# Mutating a minibinder against the DOMON domain protein Y73F4A.2

The target, from Caenorhabditis elegans Y73F4A.2: KTCKYDSSDFEVYWRFANNSINMQFMNTDIKNNEWTGVGFGDDKNNFVGVFFMVSNNQVTVRTGSTTQHGPPTFTQSGTNTASVSTQALNYFPEDKTMSAVVQIPIQFNGRSLQSCQKWRFVKSGKIENGQLTRNDKSPKEKKVCPMECN

The starting minibinder, 65 residues long: DPMAELRRVFAEASSATIREKRYDGHTVFFAIIRLNGKVYVFRVRVPDGEDLEPLLRELLAKVEQ

Structure prediction before any mutation:
Amino acid sequence: KTCKYDSSDFEVYWRFANNSINMQFMNTDIKNNEWTGVGFGDDKNNFVGVFFMVSNNQVTVRTGSTTQHGPPTFTQSGTNTASVSTQALNYFPEDKTMSAVVQIPIQFNGRSLQSCQKWRFVKSGKIENGQLTRNDKSPKEKKVCPMECN
Amino acid sequence: DPMAELRRVFAEASSATIREKRYDGHTVFFAIIRLNGKVYVFRVRVPDGEDLEPLLRELLAKVEQ
Repeated sequence: KTCKYDSSDFEVYWRFANNSINMQFMNTDIKNNEWTGVGFGDDKNNFVGVFFMVSNNQVTVRTGSTTQHGPPTFTQSGTNTASVSTQALNYFPEDKTMSAVVQIPIQFNGRSLQSCQKWRFVKSGKIENGQLTRNDKSPKEKKVCPMECN
Repeated sequence: DPMAELRRVFAEASSATIREKRYDGHTVFFAIIRLNGKVYVFRVRVPDGEDLEPLLRELLAKVEQ
């Protein structure tokens, strides 16, 4: 019953509070023109996610979903996404390290995050022509019950 | 002991993440701390063998602002 995903270079800690999931991200091996993030949903071909993208030695956060095979479709205006509140977002290029603290509403991109379901932790993938492409490794999957993490 | 003081502050935080990266001649520490509803992010470069106490006192002062 751990509210943390932890590997040698990538750690995500989460806690449920105020109808939101508070998540802390730290990735110490993310290069310029790479992305990292977390996807929510049992179906790997139909999930929603929060994506941190490093470009021009700066990190930005995007949200999105996939409803078919292929790269995520980003939510451009946030119309289909409850807002992700960003409390911290930093990239340290010399160290290839990003950190982020975000607050994700439990109704997120048309999906409820309250229920126990698979989360997919992506350590790194490439950004090509503004699209999120191939991971270096398969995402790590973990069944998460966020309501147990308060 | 400055490191012990820093660990005490992190133990009082509602959440804390601490990671390090070691380089030739120094170590860089990264931390995320949530304390009293505020989020603090640190990146601190520590040369090997250097006295850490003044740097840690500055970090602790920032958390208490």

Three binder strands lie against a site built mostly of target strands. The target offers nonpolar surface at Y13, M26, F92 and V101, polar groups such as Q24 and Q87, and acids at D6, E11, E94 and D95. Every structure here is predicted, and every binding verdict is computed from those structures rather than measured. Each mutant is made from the baseline, the best design so far, and compared with it. Residues belong to the binder unless marked as the target's.

1. A16 grazes target Q24, T17 rests on target E11 and M26 and hydrogen-bonds to target Q24, and R34 hydrogen-bonds to target Q87. Do A16V, T17R and R34E raise, lower or preserve predicted binding? They raise it slightly, and all three enter the baseline. R17 lies against target Y13, R17 and E34 both hydrogen-bond to target Q24, and V16 has no lasting contact. The extra partner for that glutamine may help, though no single mutation can take the credit.

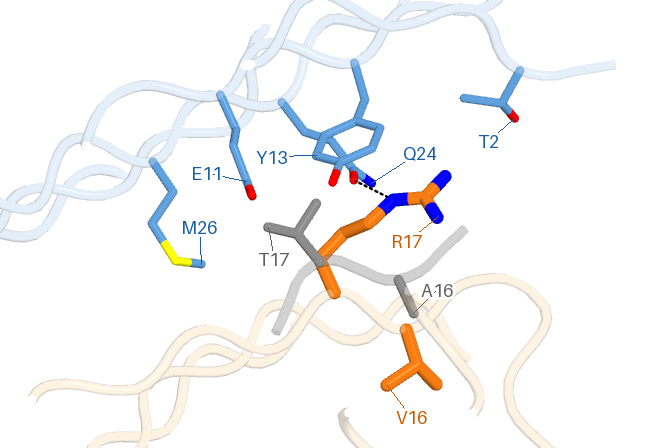
T17R and A16V near target E11, Y13, Q24 and M26, with old side chains gray, new ones orange and target residues blue. Here and below, any dashes link polar atoms that lie close in one sampled model; the text follows the consensus of the predictions, so the two can differ.

2. H26, on the second strand, has no stable contact with the target. Is binding expected to be better after H26Y, or not? Not better; about unchanged, so the baseline stays. The tyrosine finds no partner either, which probably explains the indifference.

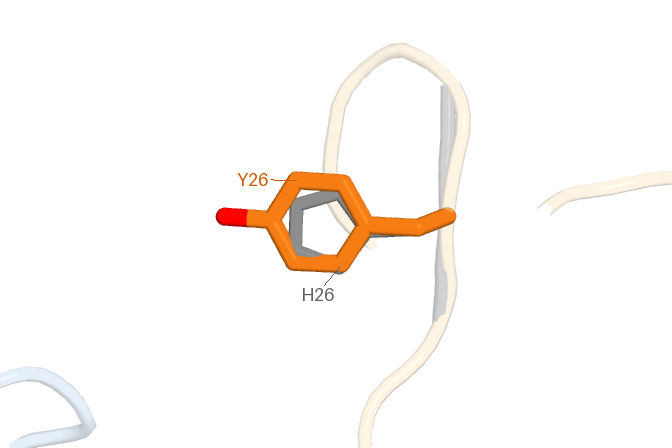
H26Y, with no target residue near enough to draw.

3. R17 contacts target Y13 and Q24, Y23 hydrogen-bonds to target D95, and R43 lies on target F92 while forming salt bridges with target E94 and D95. Do R17Q, Y23R and R43N disrupt the modelled association? Yes, severely. Q17 keeps only target Y13, R23 bonds to the backbone of target D95, and N43 trades the salt bridges for a hydrogen bond. Lost charge pairing is plausibly costly, but the three effects cannot be separated.

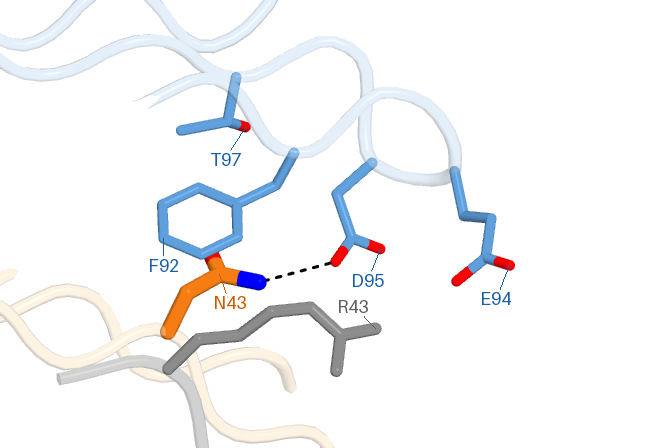
R43N beside target F92, E94, D95 and T97.

4. F30, on the second strand, nestles against target M26, F92, D95 and T97. Which word fits the predicted binding of F30L, stronger or weaker? Weaker. Leucine touches target M26, T97 and S99 but misses target F92 and D95, while K21 and Y23 lose their hydrogen bonds to that aspartate. Leucine seems to cover this patch less well than the broad ring.

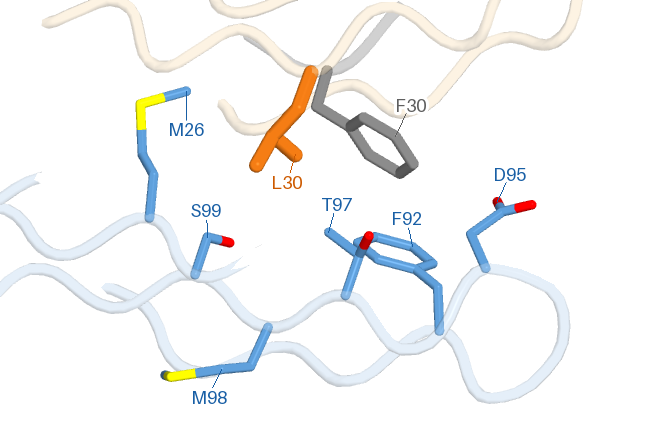
F30L among target M26, F92, D95, T97 and S99.

5. R19 pairs with target E11 and contacts target S8 and M26, F30 covers the patch just described, and V39 rests on target Q87 and V101. Do R19A, F30I and V39A raise, lower or preserve computed binding? They roughly preserve it and are not adopted. A19 keeps only target M26, but I30 and A39 retain their predecessors' partners. Unlike leucine, isoleucine reaches target F92 and D95, suggesting that coverage matters more than aromaticity.

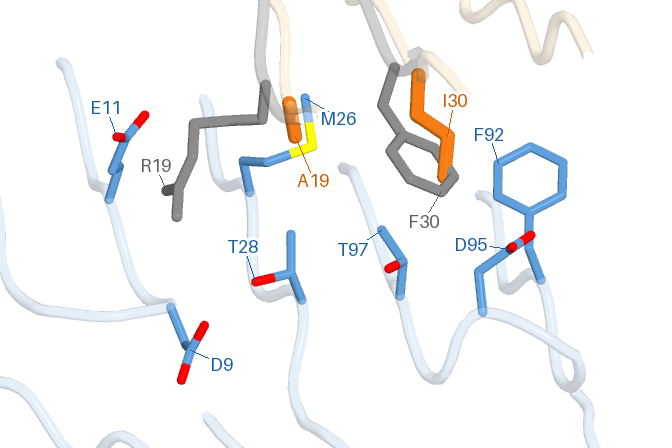
F30I and R19A with target E11, M26, F92, D95 and T97.

6. Y23, on the first strand, hydrogen-bonds to target D95. Is predicted binding better after Y23K, or not? It is far worse. Lysine forms a salt bridge with target D95 and bonds to the backbone of target E94, yet K21 loses its bond to the target D95 backbone. Opposite charge is apparently no substitute for tyrosine, whose rigid ring may position its polar group better than a flexible chain can.

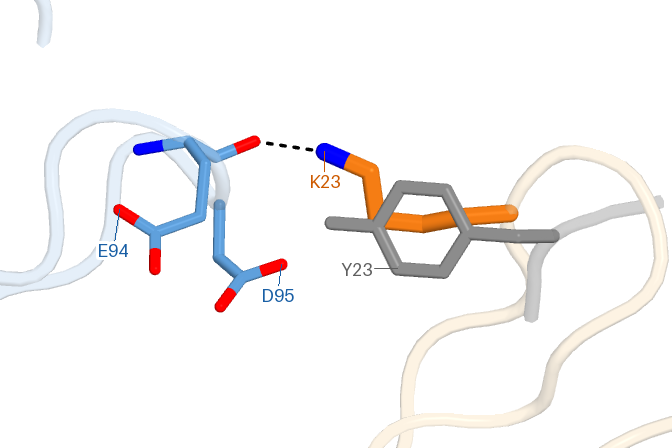
Y23K beside target E94 and D95.

7. R17 meets target Y13 and Q24, R19 meets target S8, E11 and M26, and V39 meets target Q87 and V101. Do R17Q, R19H and V39Q disrupt association in the model? Yes, greatly. Q17 and H19 hydrogen-bond to target E11, but the salt bridge is gone. Q39 bonds to target Q24 and Q87, while positions 17 and 34 lose their bonds to target Q24. The new hydrogen bonds may simply displace better ones.

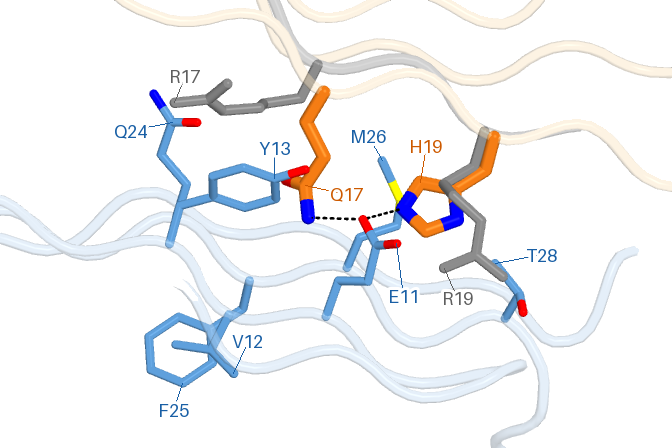
R19H and R17Q near target E11, Y13, Q24, M26 and T28.

8. E12 sits in a loop and makes no lasting target contact. Is the E12G mutant predicted to be a stronger or a weaker binder? Stronger, and G12 joins the baseline. Glycine makes no contact either, and F30 even slips off target M26, so the contacts do not explain the gain. A freer loop, or less negative charge facing an acidic site, might contribute.

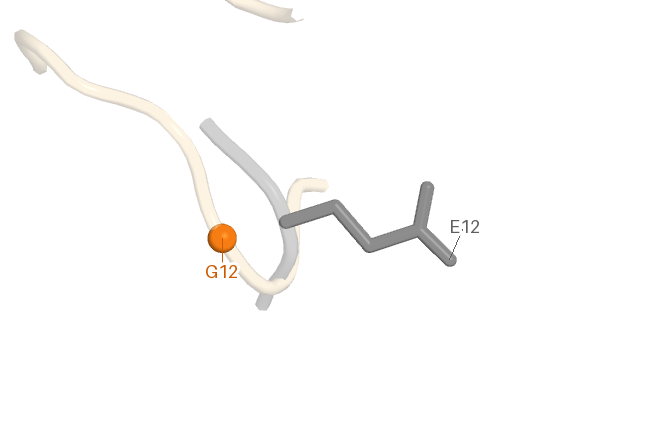
E12G, with no target residue within drawing range.

9. H26 still has no regular partner on the target. With G12 in place, does H26Y raise, lower or preserve expected binding? It more or less preserves it, and histidine stays. Y26 brushes target E94, R45 gains a salt bridge to that glutamate, and R19 loses one to target D6. These changes may offset each other.

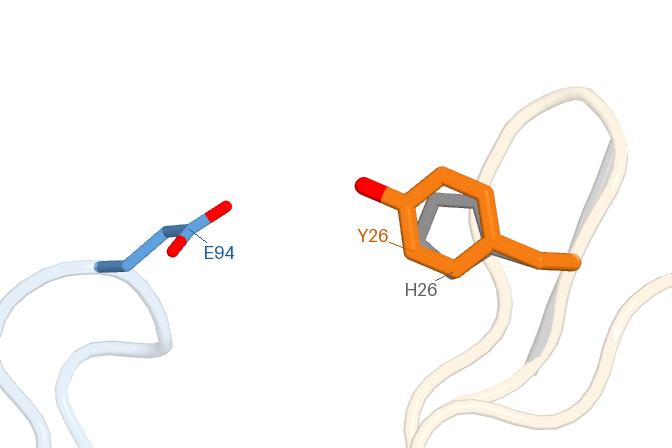
H26Y near target E94.

10. R17 lies on target Y13 and bonds to target Q24, while G25 in a loop and V46 on the third strand have no firm contacts. Is modelled binding better after R17T, G25D and V46L, or not? Not better; much the same, so none is kept. Threonine holds both of the arginine's partners, and D25 and L46 stay unengaged. Position 17 appears not to need a positive charge.

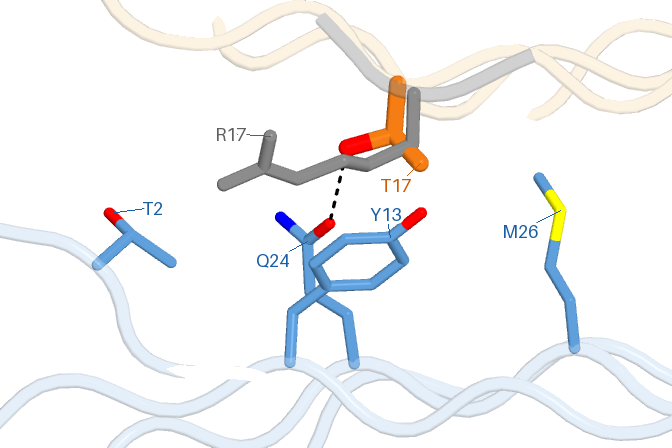
R17T with target T2, Y13, Q24 and M26.

11. Y23 bonds to target D95, A31 skims target M26, and V39 sits against target Q87 and V101. Are Y23N, A31V and V39L predicted to disrupt association? Yes, badly. Neither N23 nor V31 holds a target contact, and L39 keeps only target V101. Asparagine is probably too short to reach the aspartate, although the other mutations may share the blame.

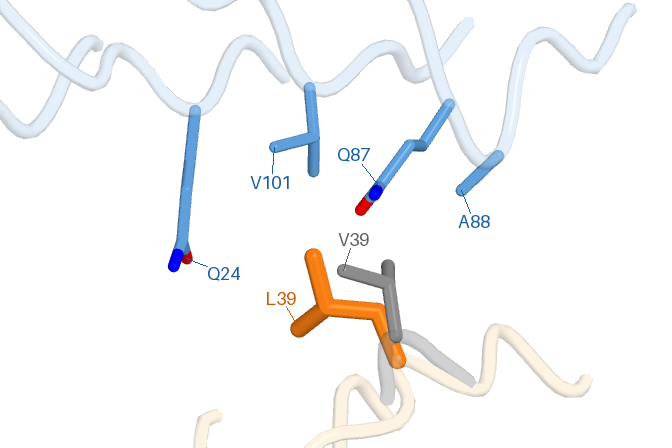
V39L among target Q24, Q87, A88 and V101.

12. Y23 has its hydrogen bond to target D95, and Y23H substitutes another polar ring. Is computed binding stronger or weaker? Weaker. Histidine only just reaches the aspartate, and elsewhere R17 loses its bond to target Q24. A ring alone seems insufficient without the reach of the tyrosine hydroxyl.

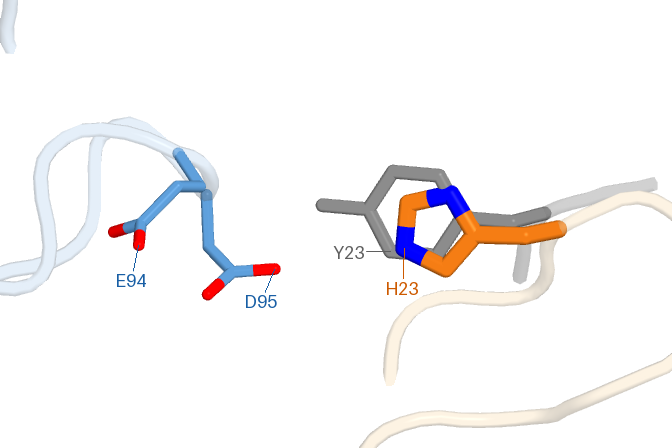
Y23H next to target E94 and D95.

13. R17 leans on target Y13 and hydrogen-bonds to target Q24. Does R17I raise, lower or preserve predicted affinity? It lowers it. Isoleucine presses against target Y13, Q24 and M26, but its side chain cannot hydrogen-bond. Since the similarly branched threonine is tolerated in mutant 10, the missing polar group is a likely cause.

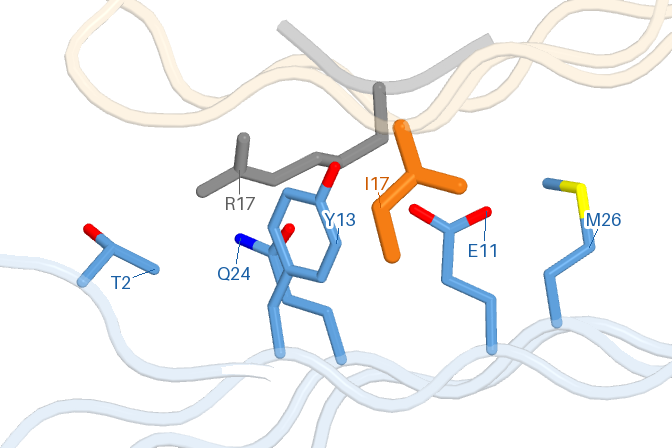
R17I facing target E11, Y13, Q24 and M26.

14. R19 pairs with target D6 and E11 and bonds to the backbone of target S7 and S8. E34 pairs with target R15 and bonds to target N22 and Q24, and V41 touches target N90. Is binding expected to be better after R19T, E34L and V41E, or not? It is worse. T19 keeps target E11 and M26, L34 merely grazes target Q24, and E41 hydrogen-bonds to target N90 and S99. The new bonds probably fail to repay the polar contacts lost at positions 19 and 34.

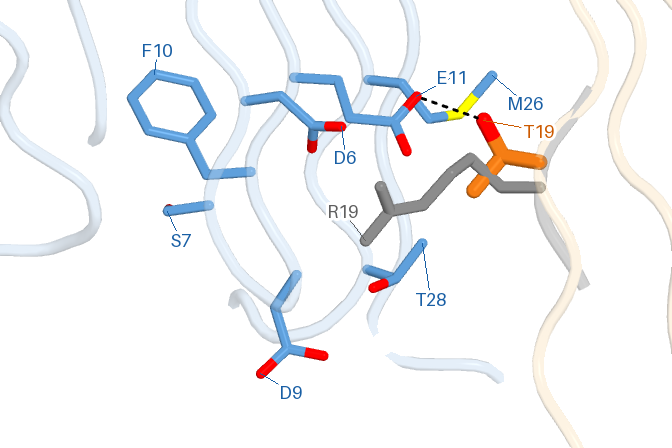
R19T near target D6, S7, E11 and M26.

15. R17 engages target Y13 and Q24, F30 covers target F92, D95 and T97, and I33 has no persistent contact. Do R17N, F30I and I33V disrupt the computed association? Yes, they weaken it. N17 and I30 keep the old partners, and V33 remains unengaged, so these contacts offer no clear explanation. Shifts elsewhere, such as I32 leaving target V101, may matter.

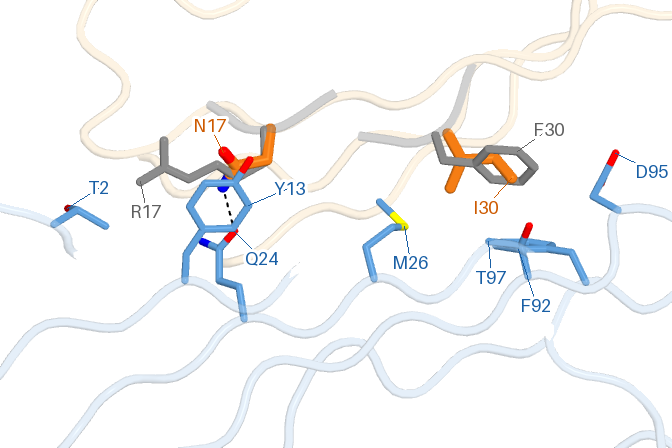
F30I and R17N with target Y13, Q24, M26, F92, D95 and T97.

16. L55, on the second helix, makes no regular contact with the target. Does L55K make predicted binding stronger or weaker? Slightly stronger, and K55 enters the baseline. The lysine has no partner itself, but F30 regains target M26 and V41 reaches target F92. Distant attraction to the target's acids or a small shift in the fold could be responsible.

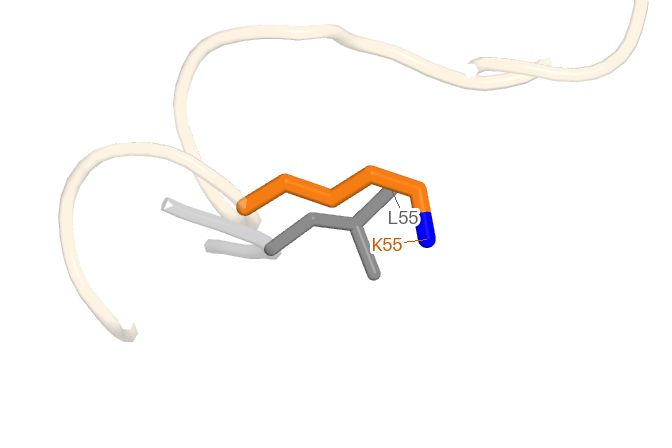
L55K, with no target residue close enough to show.

17. R19 holds target D6, S7, S8, E11 and M26, Y23 bonds to target D95, and F30 spans target M26, F92, D95 and T97. Do R19K, Y23R and F30Y raise, lower or preserve modelled binding? They lower it sharply. K19 loses target D6 and S7, R23 bonds to the target D95 backbone, and Y30 keeps its patch while adding a hydrogen bond to that aspartate. K21 also loses its bonds to the target backbone. Given mutants 6 and 12, losing Y23 is the leading suspect, though it is not isolated here.

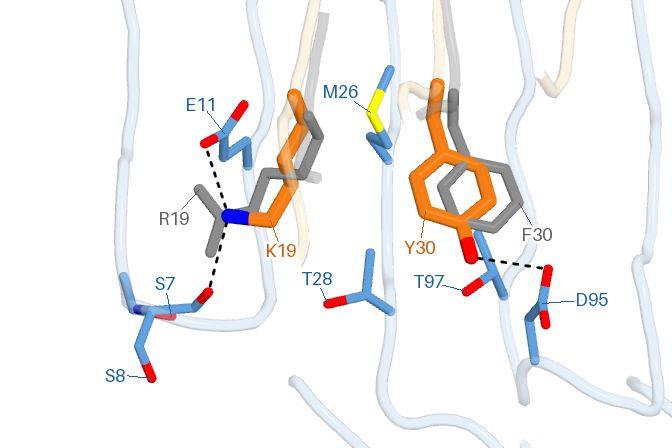
R19K and F30Y near target S8, E11, M26, T28, D95 and T97.

The best design carries E12G, A16V, T17R, R34E and L55K. Its interface is confidently modelled, and it is predicted to bind far better than the start.

Its sequence: DPMAELRRVFAGASSVRIREKRYDGHTVFFAIIELNGKVYVFRVRVPDGEDLEPKLRELLAKVEQ

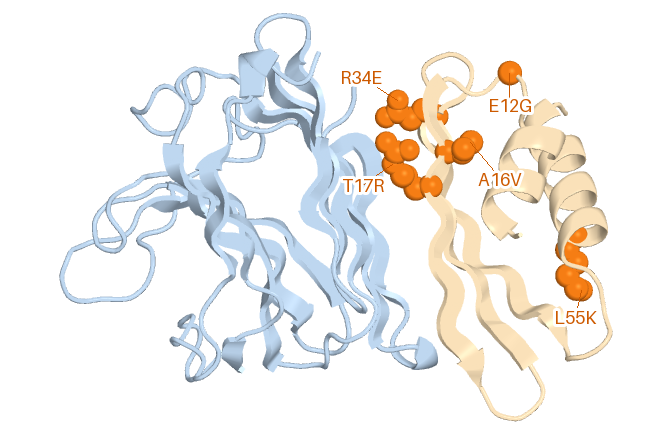
The final complex, with the target pale blue, the binder pale orange and side chains that differ from the start as orange spheres.

The predictions favor a binder that surrounds target D95. The clearest preference is for tyrosine at position 23: lysine and histidine each do worse alone, as does every combination that replaces it. Position 30 suits a hydrophobic side chain that reaches target F92 and D95, as phenylalanine does and leucine does not; the evidence on isoleucine is mixed. K21 and R43 complete this region with backbone hydrogen bonds and salt bridges, respectively, though neither is tested alone.

Around target Q24, the models favor hydrogen-bonding partners: S15, E34, and arginine or threonine rather than isoleucine at position 17. I32, V39 and V41 supply nonpolar packing across target M26, V101 and F92. R19 is well connected, yet one mutant gives it up at no evident cost. Away from the interface, glycine at position 12 helps and lysine at position 55 helps slightly. What the predictions discourage is trading a well-fitted side chain for a positive one merely because a target acid is near, or stripping the polar groups from around target Q24.